The target is a bacterial hydroxylamine reductase, or possibly one domain of it: MVISKYSLIGAILQTYPEAETCFNDMGMHCMSCHMSPRETLEQACMTHGYQVEELVQKLDAFINGEQ

The starting design is a minibinder of 94 residues: SLQRKREILALLENLKFVSKELMEKGDITKDDVKFVEDLFEKLEKHVEDPDILKLVKKIKKKTLKILRKGSASKKEIKDVVDDFEFIIERVKAN

Predicted starting complex, target first:
Amino acid sequence: MVISKYSLIGAILQTYPEAETCFNDMGMHCMSCHMSPRETLEQACMTHGYQVEELVQKLDAFINGEQ
Amino acid sequence: SLQRKREILALLENLKFVSKELMEKGDITKDDVKFVEDLFEKLEKHVEDPDILKLVKKIKKKTLKILRKGSASKKEIKDVVDDFEFIIERVKAN
Repeated sequence: MVISKYSLIGAILQTYPEAETCFNDMGMHCMSCHMSPRETLEQACMTHGYQVEELVQKLDAFINGEQ
Repeated sequence: SLQRKREILALLENLKFVSKELMEKGDITKDDVKFVEDLFEKLEKHVEDPDILKLVKKIKKKTLKILRKGSASKKEIKDVVDDFEFIIERVKAN
């Protein structure tokens, strides 16, 4: 699955529910309570002051990597 | 560019997800339709290939017609999802 800053949280988590750990690991554990499935990764990172590039890399490694 | 291709693919995945979710759930609101319309418009701005753009406009018309009527059969949902997957493969191959 292609991951970019435009990806919707809902599109990722519907396909890969375990990817929620990537958000938690960045300190976004409260985001699962407040995240909208129609928010993009960019919007979520902007709201919480995180670097979207780091989140994209972490999600890409989790979803498309060996590990 | 490669970045533009990735952005197009992400927008197509978004549209496939939201369209399928709305069609399966039902109770489709005007705000739901507007959200999908805006996603399609964003996708159209990224697509430069006239053959891909033609496919996008065709699936846009089909998808919005179904959403505006407020319900979808299992066959219609499968048709729309399959059409999105076809376009995704065409973009990957470009």

The site consists mainly of the target's opening loop, M1 to L8, the helical residues A11 and Q14, and R38 on another loop. From the binder's first helix, R6 and L9 rest against target V2, E7 against target Y6, and F17 against target G10, A11 and Q14, while N14 hydrogen bonds to the opening loop's backbone. From its second helix, D32 forms a salt bridge with target R38, and F35 covers target L8 and R38. All structures and binding outcomes here are computed, and none has been measured.

The first variant makes two mutations in the starting design, which serves as the template, or best design so far: E to R at position 7 and E to I at position 21. Binder E7 lies against target Y6, while E21 has no steady partner. The pair is predicted to weaken binding, so the template stays. The model cannot place this variant reliably, which leaves no new contacts to explain the result or single out either mutation.

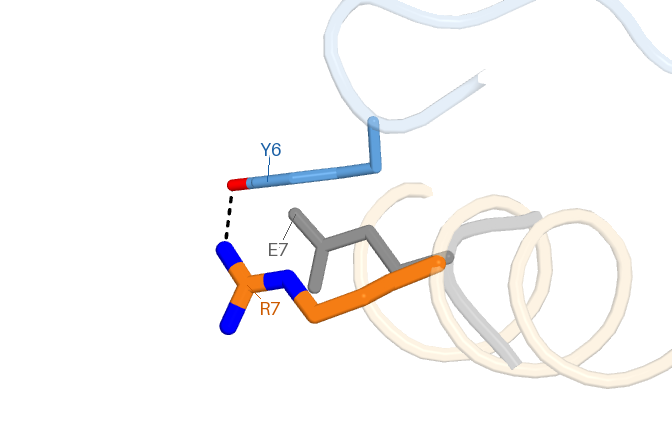
E to R at position 7 beside target Y6, with the old side chain in gray, the new one in orange and the target residue in blue. Dashes in these pictures mark polar contacts in a single prediction; the text follows the consensus of the predictions, so the two can differ.

Next come F to S at position 17 and F to Q at position 35. The first ring covers target G10, A11 and Q14, and the second meets target L8 and R38. The result is a large predicted loss. No dependable pose emerges, plausibly because two polar side chains cannot bury the nonpolar surface that the rings cover.

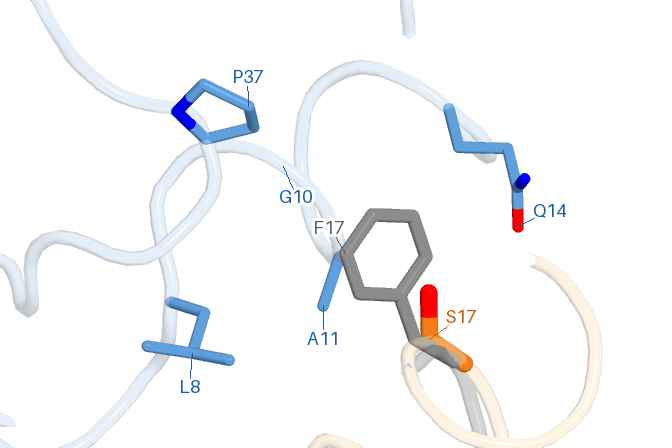
F to S at position 17, laid onto the template's pose, near target L8, G10, A11 and Q14.

A single mutation, F to R at position 17, replaces only the ring over target G10, A11 and Q14. This variant comes out far behind in the prediction. Its placement is uncertain, but a glycine and an alanine offer little to a charged group, so the patch probably prefers a nonpolar partner.

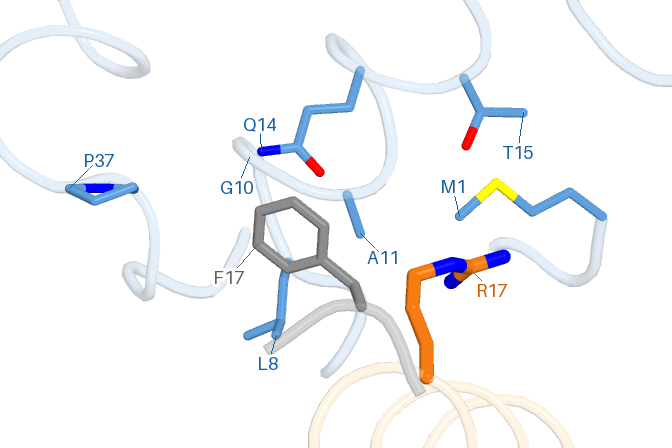
F to R at position 17, with target G10, A11, Q14 and their neighbors.

On the second helix, K to I at position 42 changes a residue that only grazes target Y6. By the model, the variant is much less likely to bind. It has no reliable pose, and so faint an original contact does not explain the size of the drop. One possibility is that this position suits a side chain with a polar end better than a branched hydrocarbon.

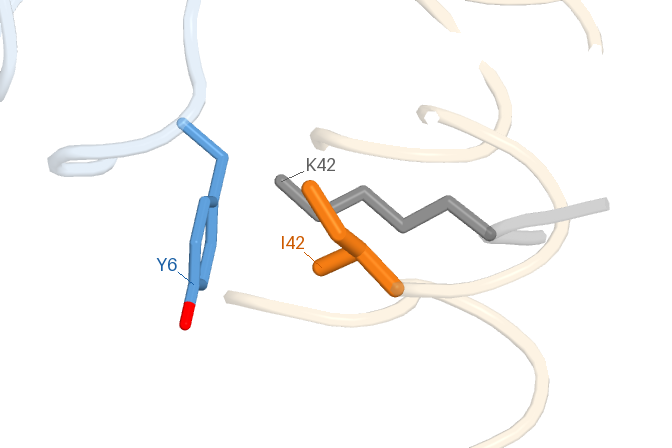
K to I at position 42, beside target Y6.

Binder E13 brushes target M1 and A11, and the next variant tries E to F at position 13. Predicted binding is about the same, and the mutation is not kept. The ring settles against target V2, which suggests that extra nonpolar contact alone is worth little here.

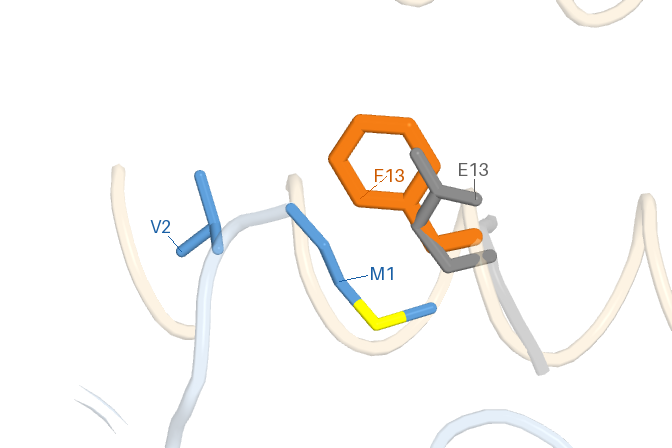
E to F at position 13, with target M1 and V2.

Another variant combines N to D at position 14 with K to R at position 42. Binder N14 lies along target S7 and L8 and hydrogen bonds to the backbone of target Y6 and L8, while K42 skims target Y6. The prediction comes out roughly level, leaving the template in place. Binder D14 keeps the packing and the bond to L8 but loses the bond to Y6, and R42 leans more fully on that tyrosine. The effects may offset each other, or both may be small.

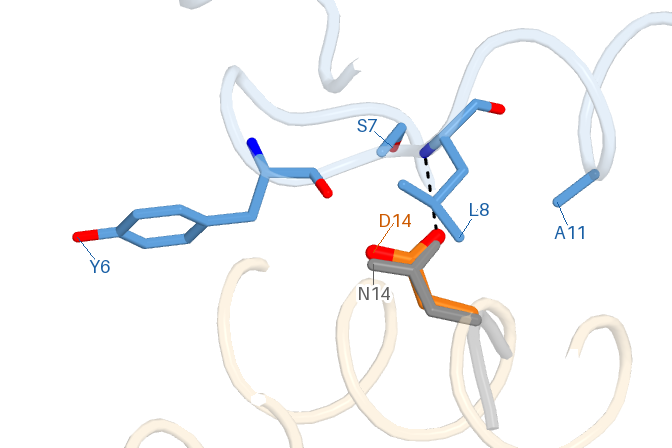
N to D at position 14, with target Y6, S7, L8 and A11.

R to F at position 6 puts a ring where arginine rests on target V2. Predicted binding hardly changes, and the template keeps R6. Phenylalanine meets the same valine, so it probably does much the same job as the carbon stem of arginine.

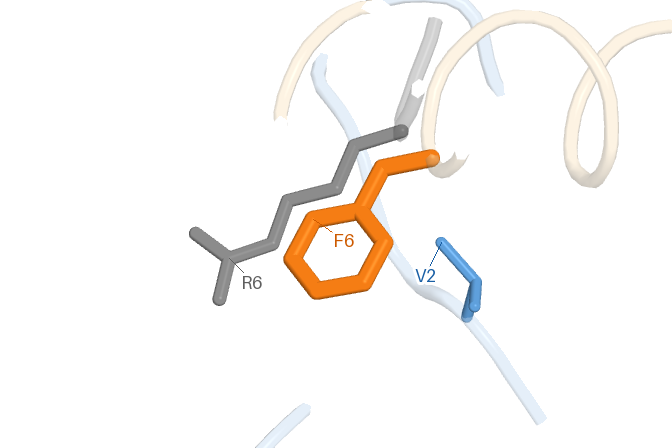
R to F at position 6, beside target V2.

The next pair is E to Y at position 7 and N to H at position 14. Binder E7 touches target Y6, and N14 bonds to the backbone of target Y6 and L8. Together the mutations are predicted to diminish binding sharply. The model finds no convincing pose. A histidine ring may be too bulky where asparagine and aspartate both fit, although the new tyrosine could also be responsible.

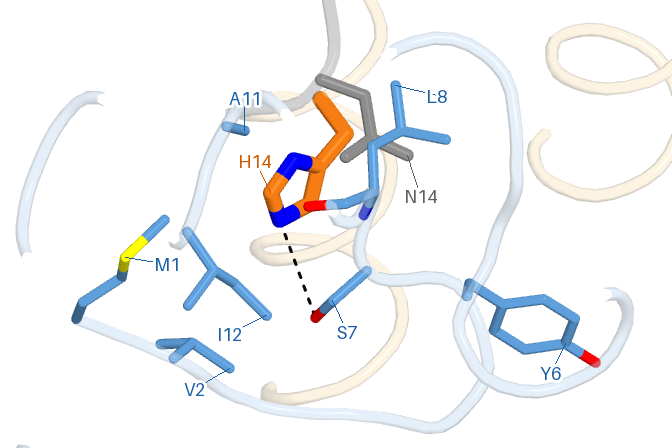
N to H at position 14, with target Y6, S7, L8 and surrounding residues.

F to G at position 35 removes the side chain lying across target L8 and R38. A large predicted loss follows, with no trustworthy pose. Glycine would leave that surface uncovered and also tends to loosen a helix, and either effect could matter.

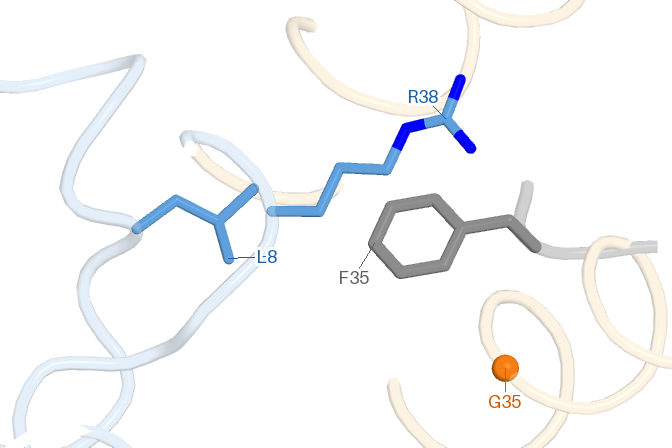
F to G at position 35, with target L8 and R38.

Two acids become amides with E to Q at position 13 and E to Q at position 21. Binder E13 only brushes target M1 and A11, and E21 makes no lasting contact. This variant is predicted to strengthen binding greatly and becomes the template. Binder Q13 rests on target V2 and hydrogen bonds to its backbone, while Q21 lightly touches target Q14. Unlike glutamate, glutamine can donate a side-chain hydrogen bond, which may explain the new bond, but this variant does not separate the two mutations.

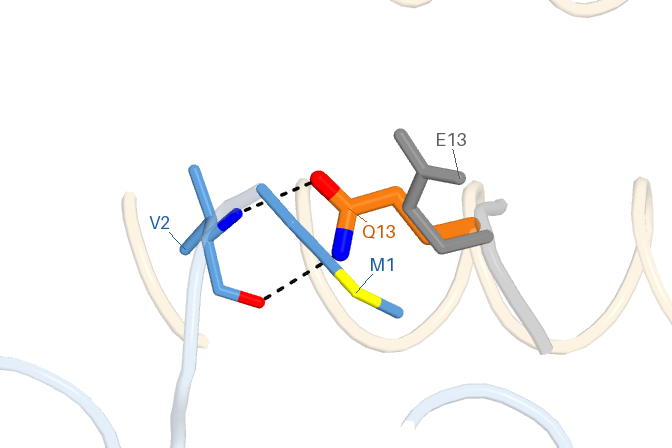
E to Q at position 13, with target M1 and V2.

On this template, F to Q at position 17 is paired with L to D at position 22. Binder F17 covers target G10, A11 and Q14, and L22 just reaches target R38. The variant falls far behind in the prediction. Yet binder Q17 touches target A11 and hydrogen bonds to target Q14, and D22 forms a salt bridge with target R38. Polar groups must shed water to make such bonds, so these may not repay the loss of nonpolar side chains.

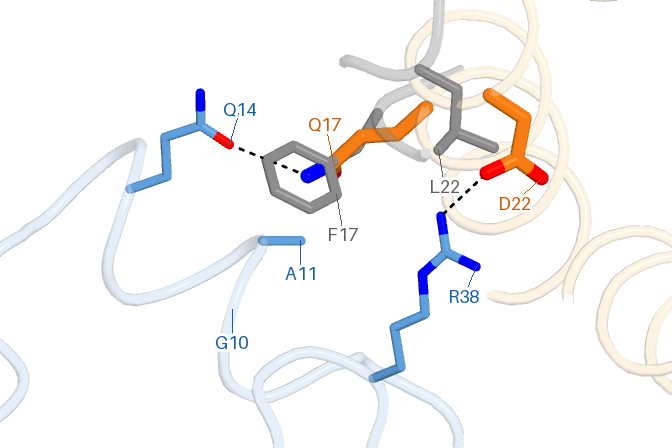
F to Q at position 17 and L to D at position 22, with target G10, A11, Q14 and R38.

K to H at position 42 replaces a lysine that, in the current template, lies against target Y6. The mutation is predicted to boost binding and is carried forward. Histidine has the same partner, so the contacts alone do not explain the gain. Its flat, polar ring may fit the tyrosine better than flexible lysine or branched isoleucine does.

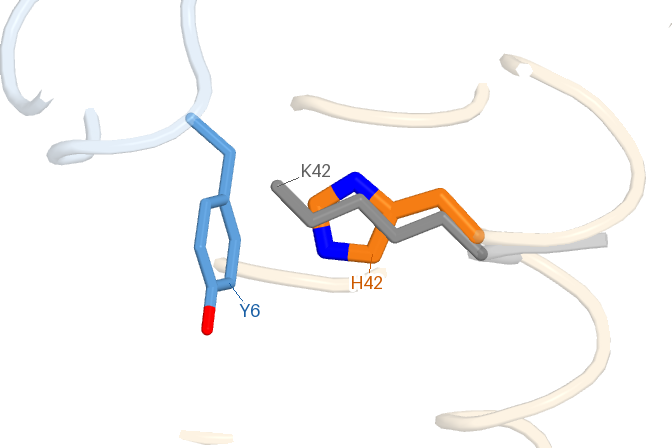
K to H at position 42, beside target Y6.

The following variant makes Q to Y at position 13 and H to L at position 46. Binder Q13 touches target V2 and bonds to its backbone, while H46 touches and hydrogen bonds to target Y6. The model rates the variant far less likely to bind. Binder Y13 shifts to target M1, L46 has no steady contact, and a hydrogen bond that Q21 makes to target Q14 in the template disappears. The lost bonds are a likely cause, though each mutation's share is unclear.

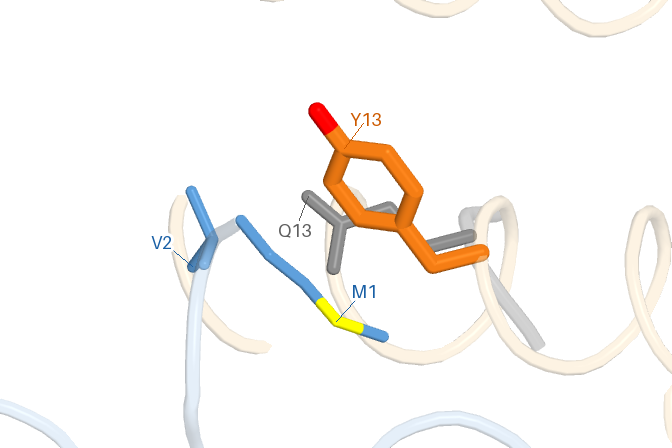
Q to Y at position 13, with target M1 and V2.

Q to W at position 13 changes only the glutamine bonded to the backbone of target V2. This is predicted to weaken binding, and Q13 stays. Tryptophan rests on target M1 instead, supporting the inference that reaching the V2 backbone matters more here than bulk.

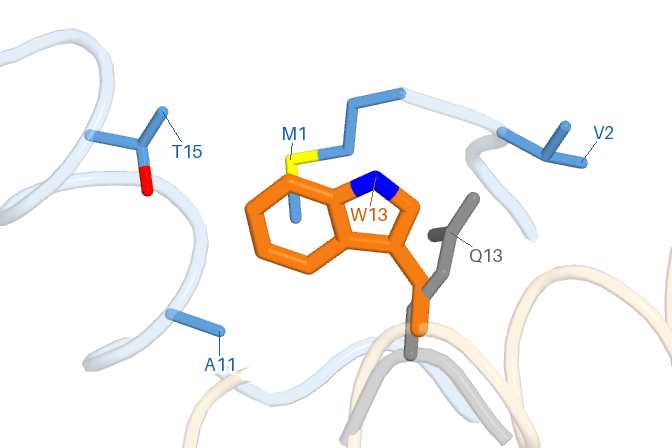
Q to W at position 13, with target M1, V2, A11 and T15.

L to F at position 9 comes with D to P at position 31. Binder L9 sits against target V2, and D31 grazes target R38. The outcome is a predicted loss, so neither is kept. Binder F9 still meets the valine, while P31 has no steady target contact. Proline may disturb the second helix, or the larger ring may fit less well.

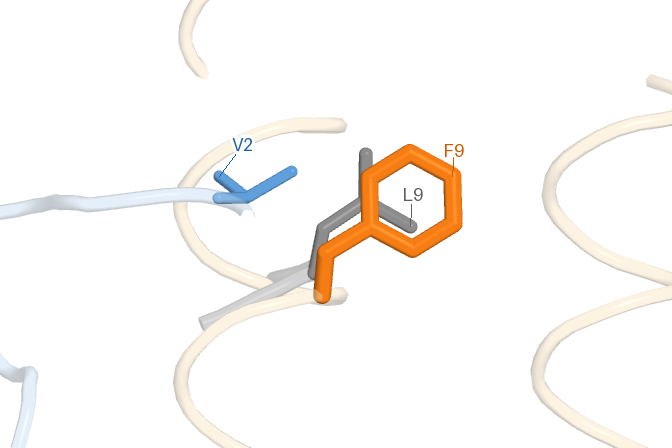
L to F at position 9, beside target V2.

Branched side chains enter with L to I at position 9 and F to V at position 17. Binder L9 touches target V2, and F17 spans target G10, A11 and Q14. The variant comes out ahead in the prediction and becomes the template. Binder I9 stays on target V2, and V17 keeps target A11 and Q14 but not G10. Elsewhere, binder L39 gains contact with target L8, and Q21 loses its hydrogen bond to target Q14. A smaller residue that is still nonpolar at position 17 may let the helices settle differently, but neither mutation is tested alone.

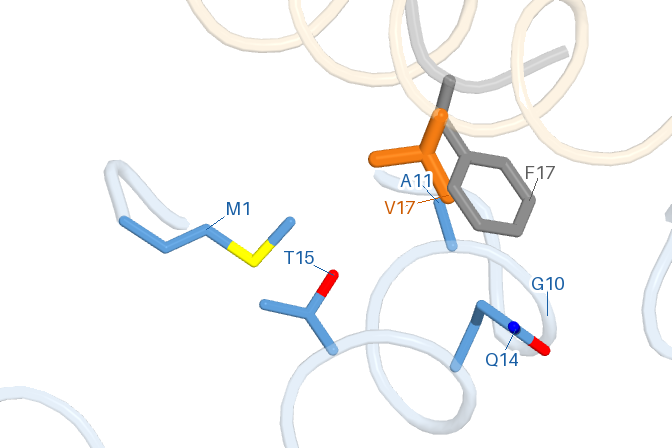
F to V at position 17, with target G10, A11, Q14 and nearby residues.

This last template is the best design overall, far ahead of the start in predicted binding and with a confidently modelled interface. It carries I9, Q13, V17, Q21 and H42: SLQRKREIIALLQNLKVVSKQLMEKGDITKDDVKFVEDLFEHLEKHVEDPDILKLVKKIKKKTLKILRKGSASKKEIKDVVDDFEFIIERVKAN

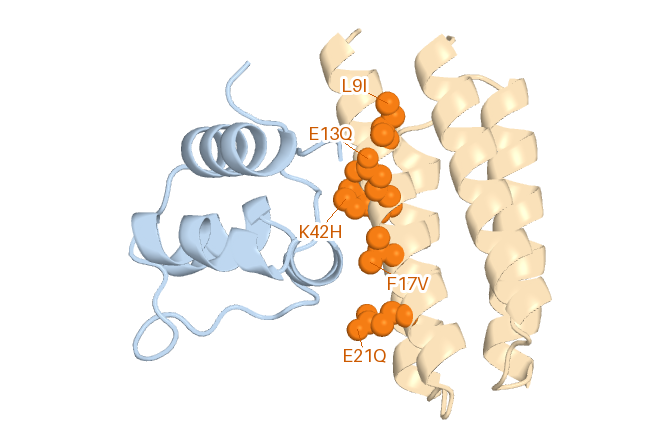
The whole final complex, with the target in pale blue, the binder in pale orange and side chains that differ from the start as orange spheres.

For this target, the predictions favor a binder that hydrogen bonds to the opening loop's backbone and covers the nonpolar surface around it. Amides suit binder positions 13 and 14, where they reach the backbone of target V2, Y6 and L8. Position 17 favors a nonpolar side chain over target A11, and it need not be large. Position 35 favors keeping phenylalanine on target L8 and R38, with binder L39 and the D32 salt bridge alongside. Around target Y6, histidine is preferred at binder position 42, accompanied by E7, L11 and H46. Target V2 is covered by an aliphatic residue at position 9 and by binder R6, which in the final model also bonds to the backbone of target I3 and pairs with target D60.

The predictions argue against arginine at position 17, glycine at 35, isoleucine at 42 and tryptophan in place of Q13. Other polar residues at 17 or 35, histidine at 14, proline at 31 and leucine at 46 also look unfavorable, though that evidence comes only from paired mutations.